# Shaping a minibinder for an ABM domain protein

The target is an ABM domain-containing protein from Chloroflexota: MYGTIARMRIKPGAEALFRAQMDAMGNMSLQGHGWISTMIYQSDSDPREVWMAVTFESREAYHANAQRPNQHMHYLLMRGCIEEDPEWHDGEIVAQMPAGWLDRTRDAEGARQAQRSSATETAGA

The starting design is a 93-residue minibinder: MKAIDPKLPHLSLKEQVELYEYAIKKVEKVINARQKSLEKGEGKLDFDEDEETHIEFEGDLEDFALLLYFLKEELPKDKKILEELKEKAKEEQ

The two are predicted to dock like this:
């Protein structure tokens, strides 16, 4: 997985527009191009400072998406809501650990074991 | 000369020009569509030229007016970037 952590400063009064533009980008442009998720959080110290974490399936998907003409249109629309170019911090995503991932791993292993046992009984019958 | 958009390191200057020309044309169409919606007092924009340029937007008329204001302010800057890319691409020929 590959992506970016980007820092942006939203123009005064553009916070709702920025969120709407990011929703439109996700719904209208990013679907089907290897996009996994976007998380945007607002700095406690400055309500106009936001940090965006974008996740793609691969480095290739990330760069190919950035080169699409329609994605660049959406980028220019987003730029209308921010004061300057984003600070891009692109990189490989080396770990992702959502809550309960260990229990889901254990449940999936248990289900595979139960399925193997059930399949053996069926084949034996 | 420096790349203007750091997300496009794999594109030639000619390809970057084409990308900006396309994107600016689409932004101009979005501006025009939003201006028409605002003049009609409509809080919804549905802009669709093809599968990838489909834009749906719902909001207050104030949000539309503010977005239109920001886009009109940014468009000349994007056009300046395009002209700079054209000059750089010409020098590489």

The site is largely helical, taking in target L17, A20, H72, M73, L76 and L77, with target K11, R79 and W88 nearby. The binder meets it with two helices and stretches of loop. Every structure and outcome here is a prediction, and none rests on a binding measurement.

Each mutant is compared with the working design, the best one so far. Residues belong to the binder unless marked as the target's. Because substitutions arrive in groups, no outcome can be pinned on just one.

## 1. L11I+Y20F+V27W

What happens when L11I+Y20F+V27W alters the first helix and the loop before it? The mutant is computed to be strongly unfavorable, and no reliable complex emerges. In the starting design, L11 touches target Q67, Y20 lies against target H72, and V27 meets target L76 and L77. Tryptophan may be too large for valine's place, though the reshaped leucine or lost hydroxyl could also matter.

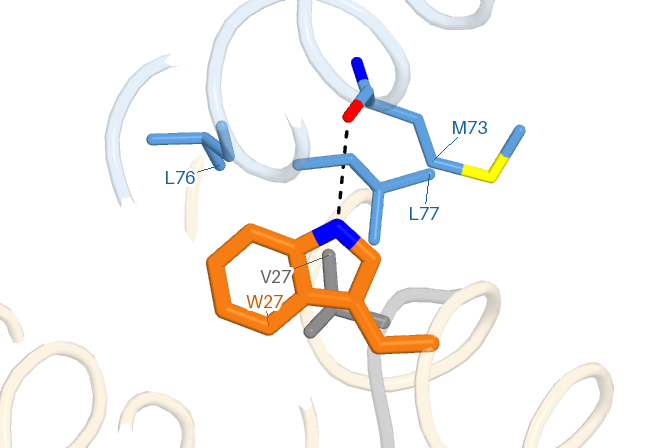
V27W beside target M73, L76 and L77, with the old side chain gray, the new one orange and target residues blue. Here and below, any dashes link polar atoms that lie close in one sampled model; the text goes by what most predictions agree on, which may be fewer bonds.

## 2. L66F+E74I

How does the second helix take L66F+E74I? This pair is also computed to be highly unfavorable, leaving the binder's placement uncertain. L66 ordinarily rests on target L17, while E74 forms a salt bridge with target K11 and touches target G80. Isoleucine plausibly suits that charged neighborhood poorly, and phenylalanine may not fit where leucine does.

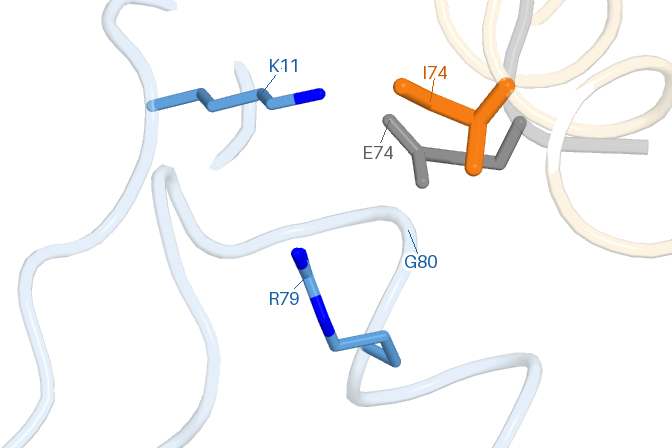
E74I near target K11, R79 and G80.

## 3. K7H+E56P+L71Y+K77R

What follows from K7H+E56P+L71Y+K77R, spread over the loops and second helix? The combination is computed to be favorable and becomes the working design. Y71 keeps leucine's contact with target L77 and adds a hydrogen bond to target Q21, so tyrosine serves both a nonpolar and a polar neighbor. Where K77 has no lasting partner, R77 forms a salt bridge with target D85, despite lying against the like-charged target R79.

H7 stays on target W88 and trades target Y75 for A66, while P56 adds target A24 to its contact with M28. The new polar pairings may outweigh losses elsewhere, including E52's backbone hydrogen bond to target N70.

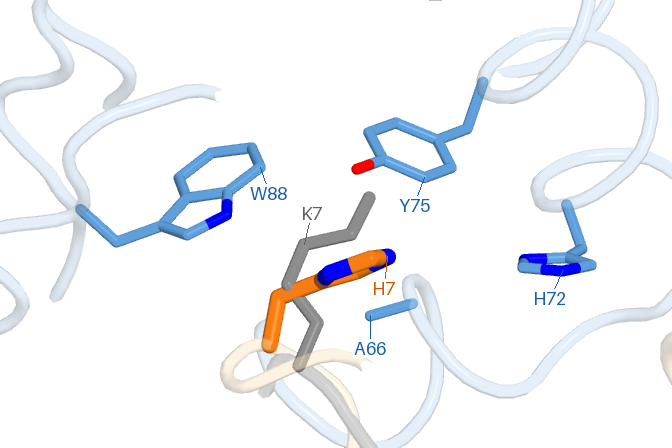
K7H among target A66, H72, Y75 and W88.

## 4. A23Y+E52Q+I55M+R77Y

Where does A23Y+E52Q+I55M+R77Y lead? It is computed to be very unfavorable, with no dependable binding pose. A23 nestles among target H72, M73 and L76, where a tyrosine probably lacks room. R77Y also removes the charge that pairs with target D85. The other substitutions alter loop residues that touch target N70 (E52) and target A24 and L77 (I55).

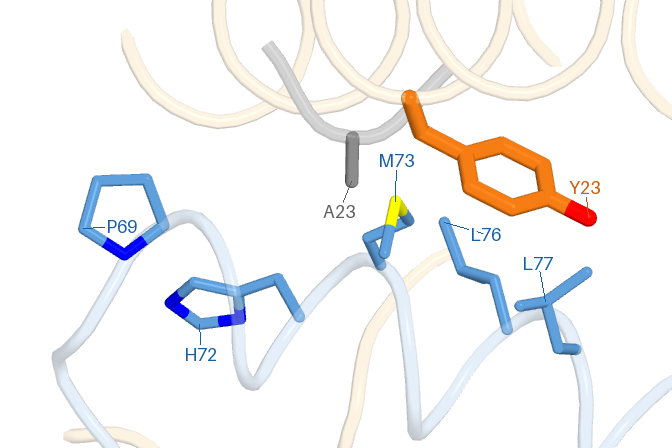
A23Y with target P69, H72, M73, L76 and L77.

## 5. E74D+D78N

What does E74D+D78N, shortening one acid and neutralizing another, do? The result is computed to be favorable, and both substitutions carry forward. D74 still touches target G80 and N78 still touches target L76, but each position gives up its salt bridge to target R79, as does D5. Meanwhile, Y22 gains a hydrogen bond to target N70, and L66 settles on target L17. The binder may seat better overall when less tied to that arginine.

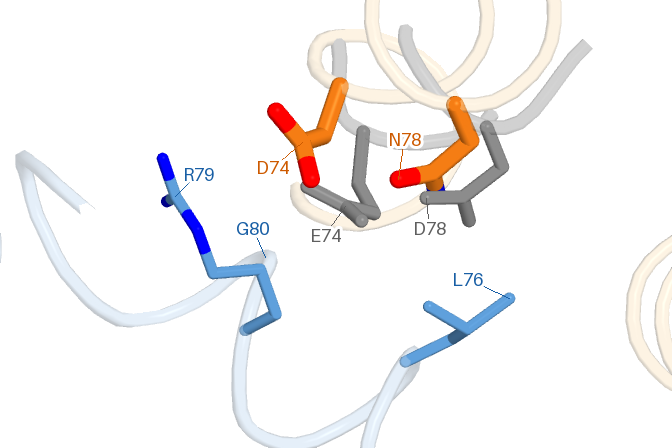
E74D and D78N beside target L76, R79 and G80.

## 6. K26Q+F70Q

How do the glutamines of K26Q+F70Q fare? They are computed to be unfavorable. Q26 touches target M73 just as lysine does. However, F70 spreads across target K11, G13, A14 and L17, whereas Q70 only grazes that area. A flexible amide probably covers this patch less well than a flat ring. Y22 also loses its hold on target N70.

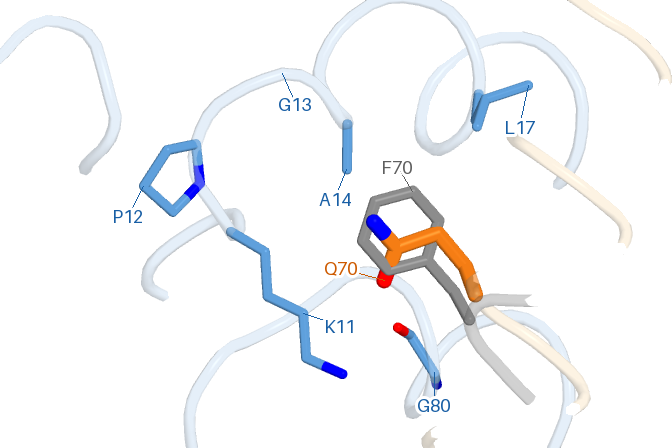
F70Q near target K11, G13, A14 and L17.

## 7. L8I+K26R+L66F

What comes of the fairly conservative L8I+K26R+L66F? The mutant is computed to be unfavorable. I8 and R26 keep their predecessors' partners, target A66 and M73 respectively. F66, though, lacks leucine's steady contact with target L17, so a larger hydrophobic side chain does not necessarily pack more. New contacts, such as Y71 on target L17, apparently fail to compensate.

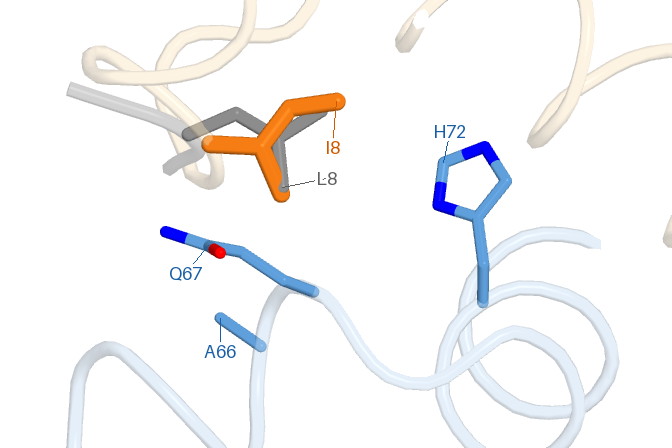
L8I beside target A66, Q67 and H72.

## 8. P9Y+L19Y

What is the effect of introducing tyrosines through P9Y+L19Y? It is computed to be unfavorable. Position 9 has no stable target contact before or after. Y19 gains a hydrogen bond to the backbone of target Q67 but loses leucine's contact with target H72, and L11 slips off target Q67. The lost packing may outweigh the new bond, or removing proline may loosen the loop.

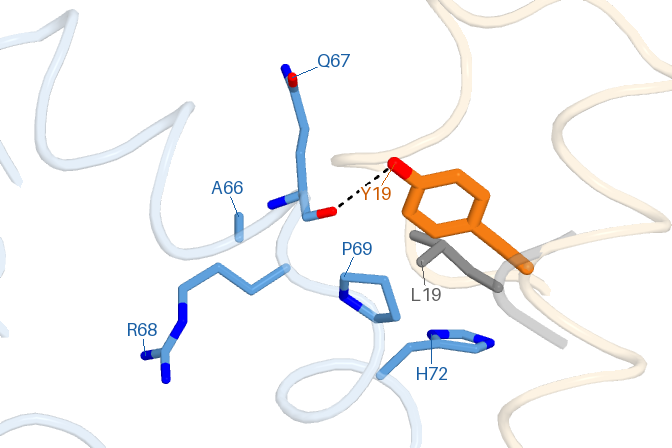
L19Y among target Q67, P69 and H72.

## 9. E58Y+L67I

How does E58Y+L67I compare? This mutant is computed to be roughly neutral, so the working design stays. E58 touches target D23 and A24 and hydrogen-bonds to target N27, whereas Y58 lies on target A20. In the second helix, position 67 moves from target L77 to target L17. These exchanges seem to roughly cancel.

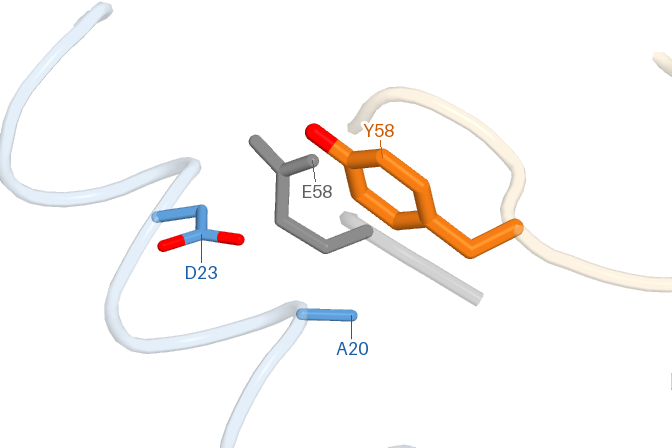
E58Y near target A20 and D23, with the old binder laid onto the new pose.

## 10. L8R+N78H

What does L8R+N78H bring to the early loop and second helix? The pair is computed to be markedly unfavorable. R8 keeps leucine's contact with target A66 and adds hydrogen bonds to that residue's backbone and to target H72. H78 stays on target L76 and also reaches target R79. Elsewhere, P6 leaves target W88, and F70 leaves target G13. With gains at both substituted positions, the contacts do not readily explain so large a setback.

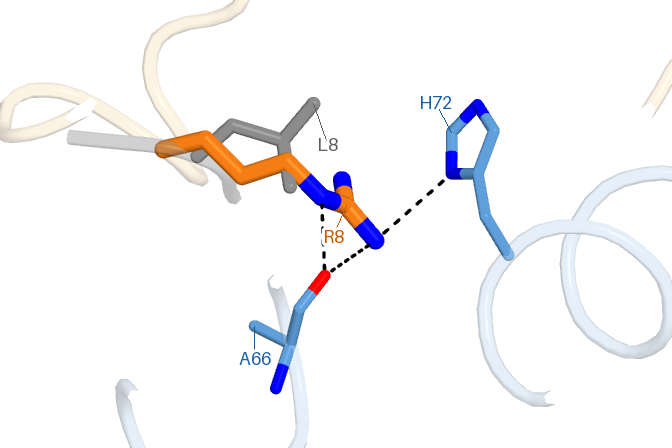
L8R with target A66 and H72.

## 11. D5P+L67E

What happens when D5P+L67E removes one acid and adds another? This exchange is computed to be favorable and gives the new working design. D5 only brushes target H72 and Y75, but P5 packs against target Y75 and W88. Proline's ring often sits well on aromatic faces, and it may also stiffen the loop. E67 shifts from leucine's partner, target L77, to target L17, presumably using its nonpolar stem. E73 also picks up a salt bridge with target K11.

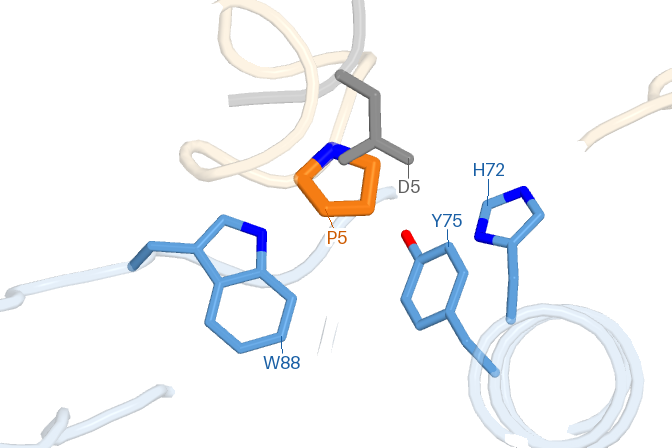
D5P beside target H72, Y75 and W88.

## 12. A23R+H54Y+D74Y

How does the interface respond to A23R+H54Y+D74Y? The substitutions are computed to be severely unfavorable, and the binder has no convincing position on the target. All enlarge a contact residue: A23 against target H72, M73 and L76, D74 against target G80, and H54 against target M28, whose backbone it also hydrogen-bonds. Crowding is a likely cause, particularly where arginine replaces alanine.

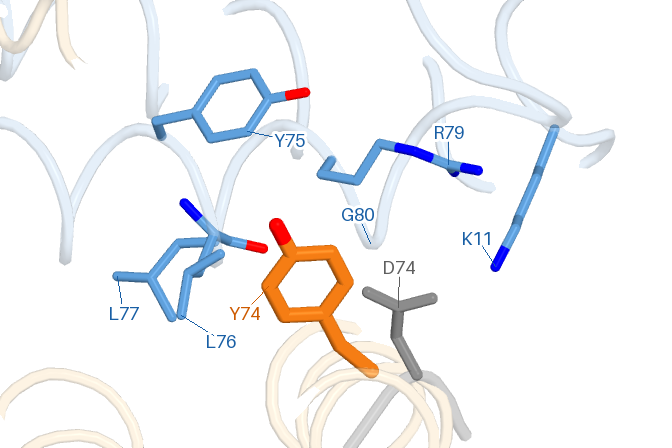
D74Y near target K11, L76, R79 and G80, with the mutant laid onto the earlier design's pose.

## 13. A3E+A23V+F70L

What about A3E+A23V+F70L? This mutant is computed to be strongly unfavorable. A3 makes a backbone hydrogen bond to target D85, but E3 scarcely meets that residue, perhaps because the acids repel. V23 keeps target M73 and L76 but loses target H72, while Y20 comes off target H72 and V27 off target L77. Even valine may therefore wedge the helices apart. L70 holds target A14 and L17 without phenylalanine's reach to target K11 and G13.

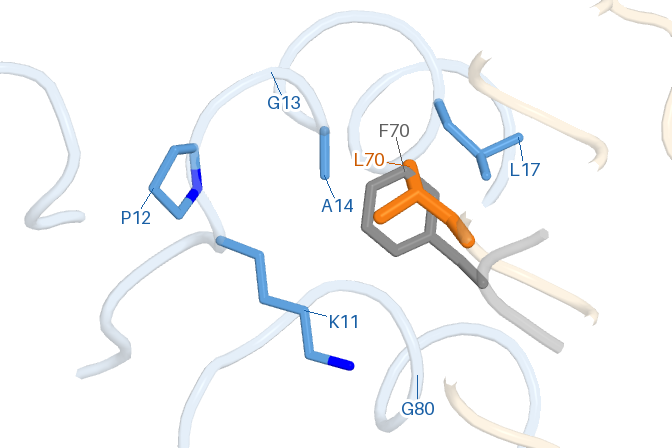
F70L near target K11, G13, A14 and L17.

## 14. P6K+E52S+R77D

What do the charge changes in P6K+E52S+R77D produce? Their effect is computed to be very unfavorable, with no trustworthy pose. In the working design, P6 rests on target W88, E52 makes a backbone hydrogen bond to target N70, and R77 lies along target R79. Aspartate might seem a natural partner for that arginine, but it is short and could be repelled by nearby target D85. Without a pose, the cause remains open.

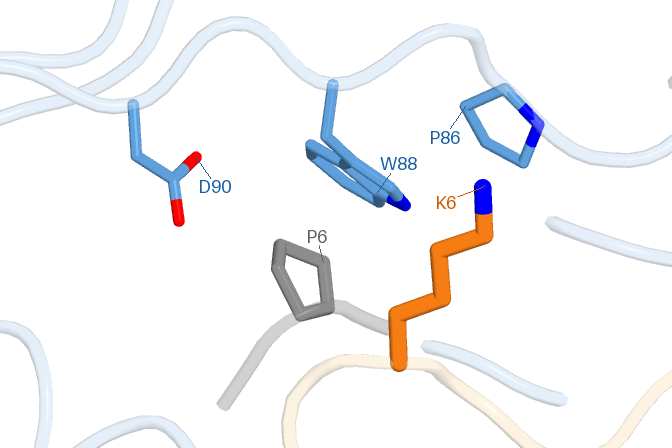
P6K beside target P86, W88 and D90.

## 15. H7K+E67L+Y71L+D74E

What if H7K+E67L+Y71L+D74E restores four starting residues? The reversal is computed to be highly unfavorable. K7 loses histidine's contacts with target H63 and A66. L71 keeps target L77 but cannot hydrogen-bond to target Q21, and L67 touches target L17 as glutamate does. E74 gains salt bridges with target K11 and R79, yet these do not rescue the mutant. As in mutant 5, the longer acid belongs to the less favored design.

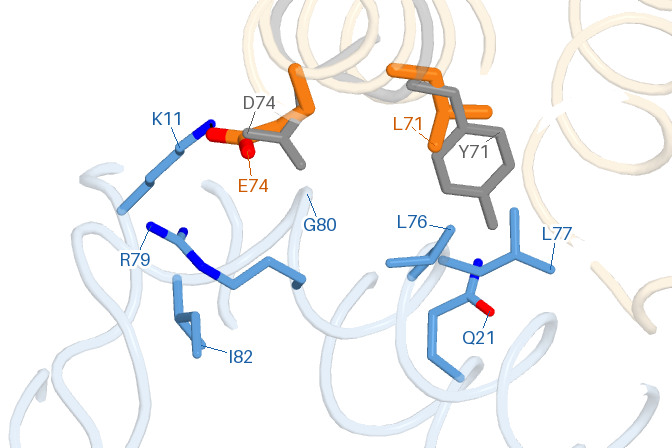
D74E and Y71L with target K11, Q21, L77, R79 and G80.

## 16. Y20R+E73L

How does Y20R+E73L, with a substitution in each helix, turn out? It is computed to be unfavorable. Y20 packs against target H72 and L76, which R20 hardly reaches. L73 cannot keep glutamate's salt bridge and only skims target K11. Both positions lose an interaction without replacing it, which plausibly explains the decline.

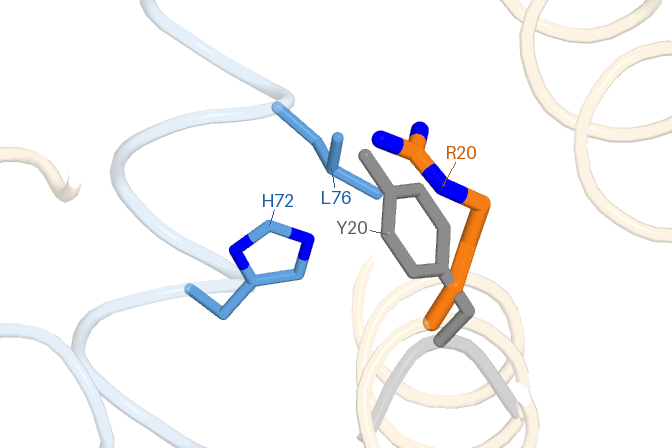
Y20R beside target H72 and L76.

## 17. P6A+L19V+F70H

What results from the smaller side chains of P6A+L19V+F70H? The mutant is computed to be favorable and takes over as the working design. V19 preserves leucine's contacts with target P69 and H72. H70 gives up target G13 but covers target K11, A14 and L17, consistent with a flat ring suiting this patch. A6 retains little of proline's contact with target W88.

Elsewhere, L8 gains target H72, and I55 moves from target M73 to target M28 and L77. Such repacking may help, but the contacts offer no clear reason for the gain.

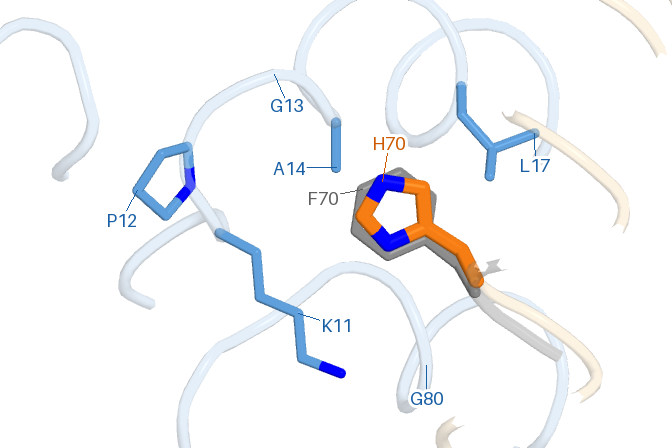
F70H near target K11, G13, A14 and L17.

## What this target favors

The best design overall combines the substitutions of mutants 3, 5, 11 and 17. It is computed to be far more favorable than the start, with a confidently predicted interface.

Its sequence is: MKAIPAHLPHLSLKEQVEVYEYAIKKVEKVINARQKSLEKGEGKLDFDEDEETHIPFEGDLEDFALELYHYKEDLPRNKKILEELKEKAKEEQ

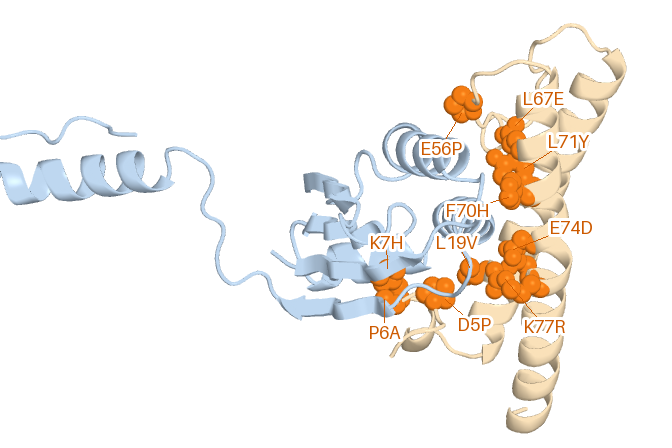
The final complex, with the target pale blue, the binder pale orange and side chains that differ from the start as orange spheres.

The predictions favor close, compact packing on target P69, H72, M73, L76 and L77. The first helix supplies it with a small A23, valines at 19 and 27, and Y20 against target H72. Every mutant that enlarges position 23 is computed to be strongly unfavorable.

On the second helix, the predictions favor a flat ring at 70 over target K11, A14 and L17, and a tyrosine at 71 that packs on target L77 while hydrogen-bonding to target Q21. They also favor a short D74 beside target G80, a neutral N78 on target L76, and R77 within reach of target D85. In the loops, the favored design has P5 and H7, a backbone hydrogen bond from I4 to target W88, and hydrophobic I55 and F57 covering target M28, L77, L17 and A20.

The predictions argue against bulk at 19, 23, 27, 66 and 74, and against replacing the rings at 20 and 70 with flexible chains, although each of these changes appears only alongside others. Extra salt bridges and hydrogen bonds do not guarantee a better predicted design, and they seem most useful when the surrounding packing stays intact.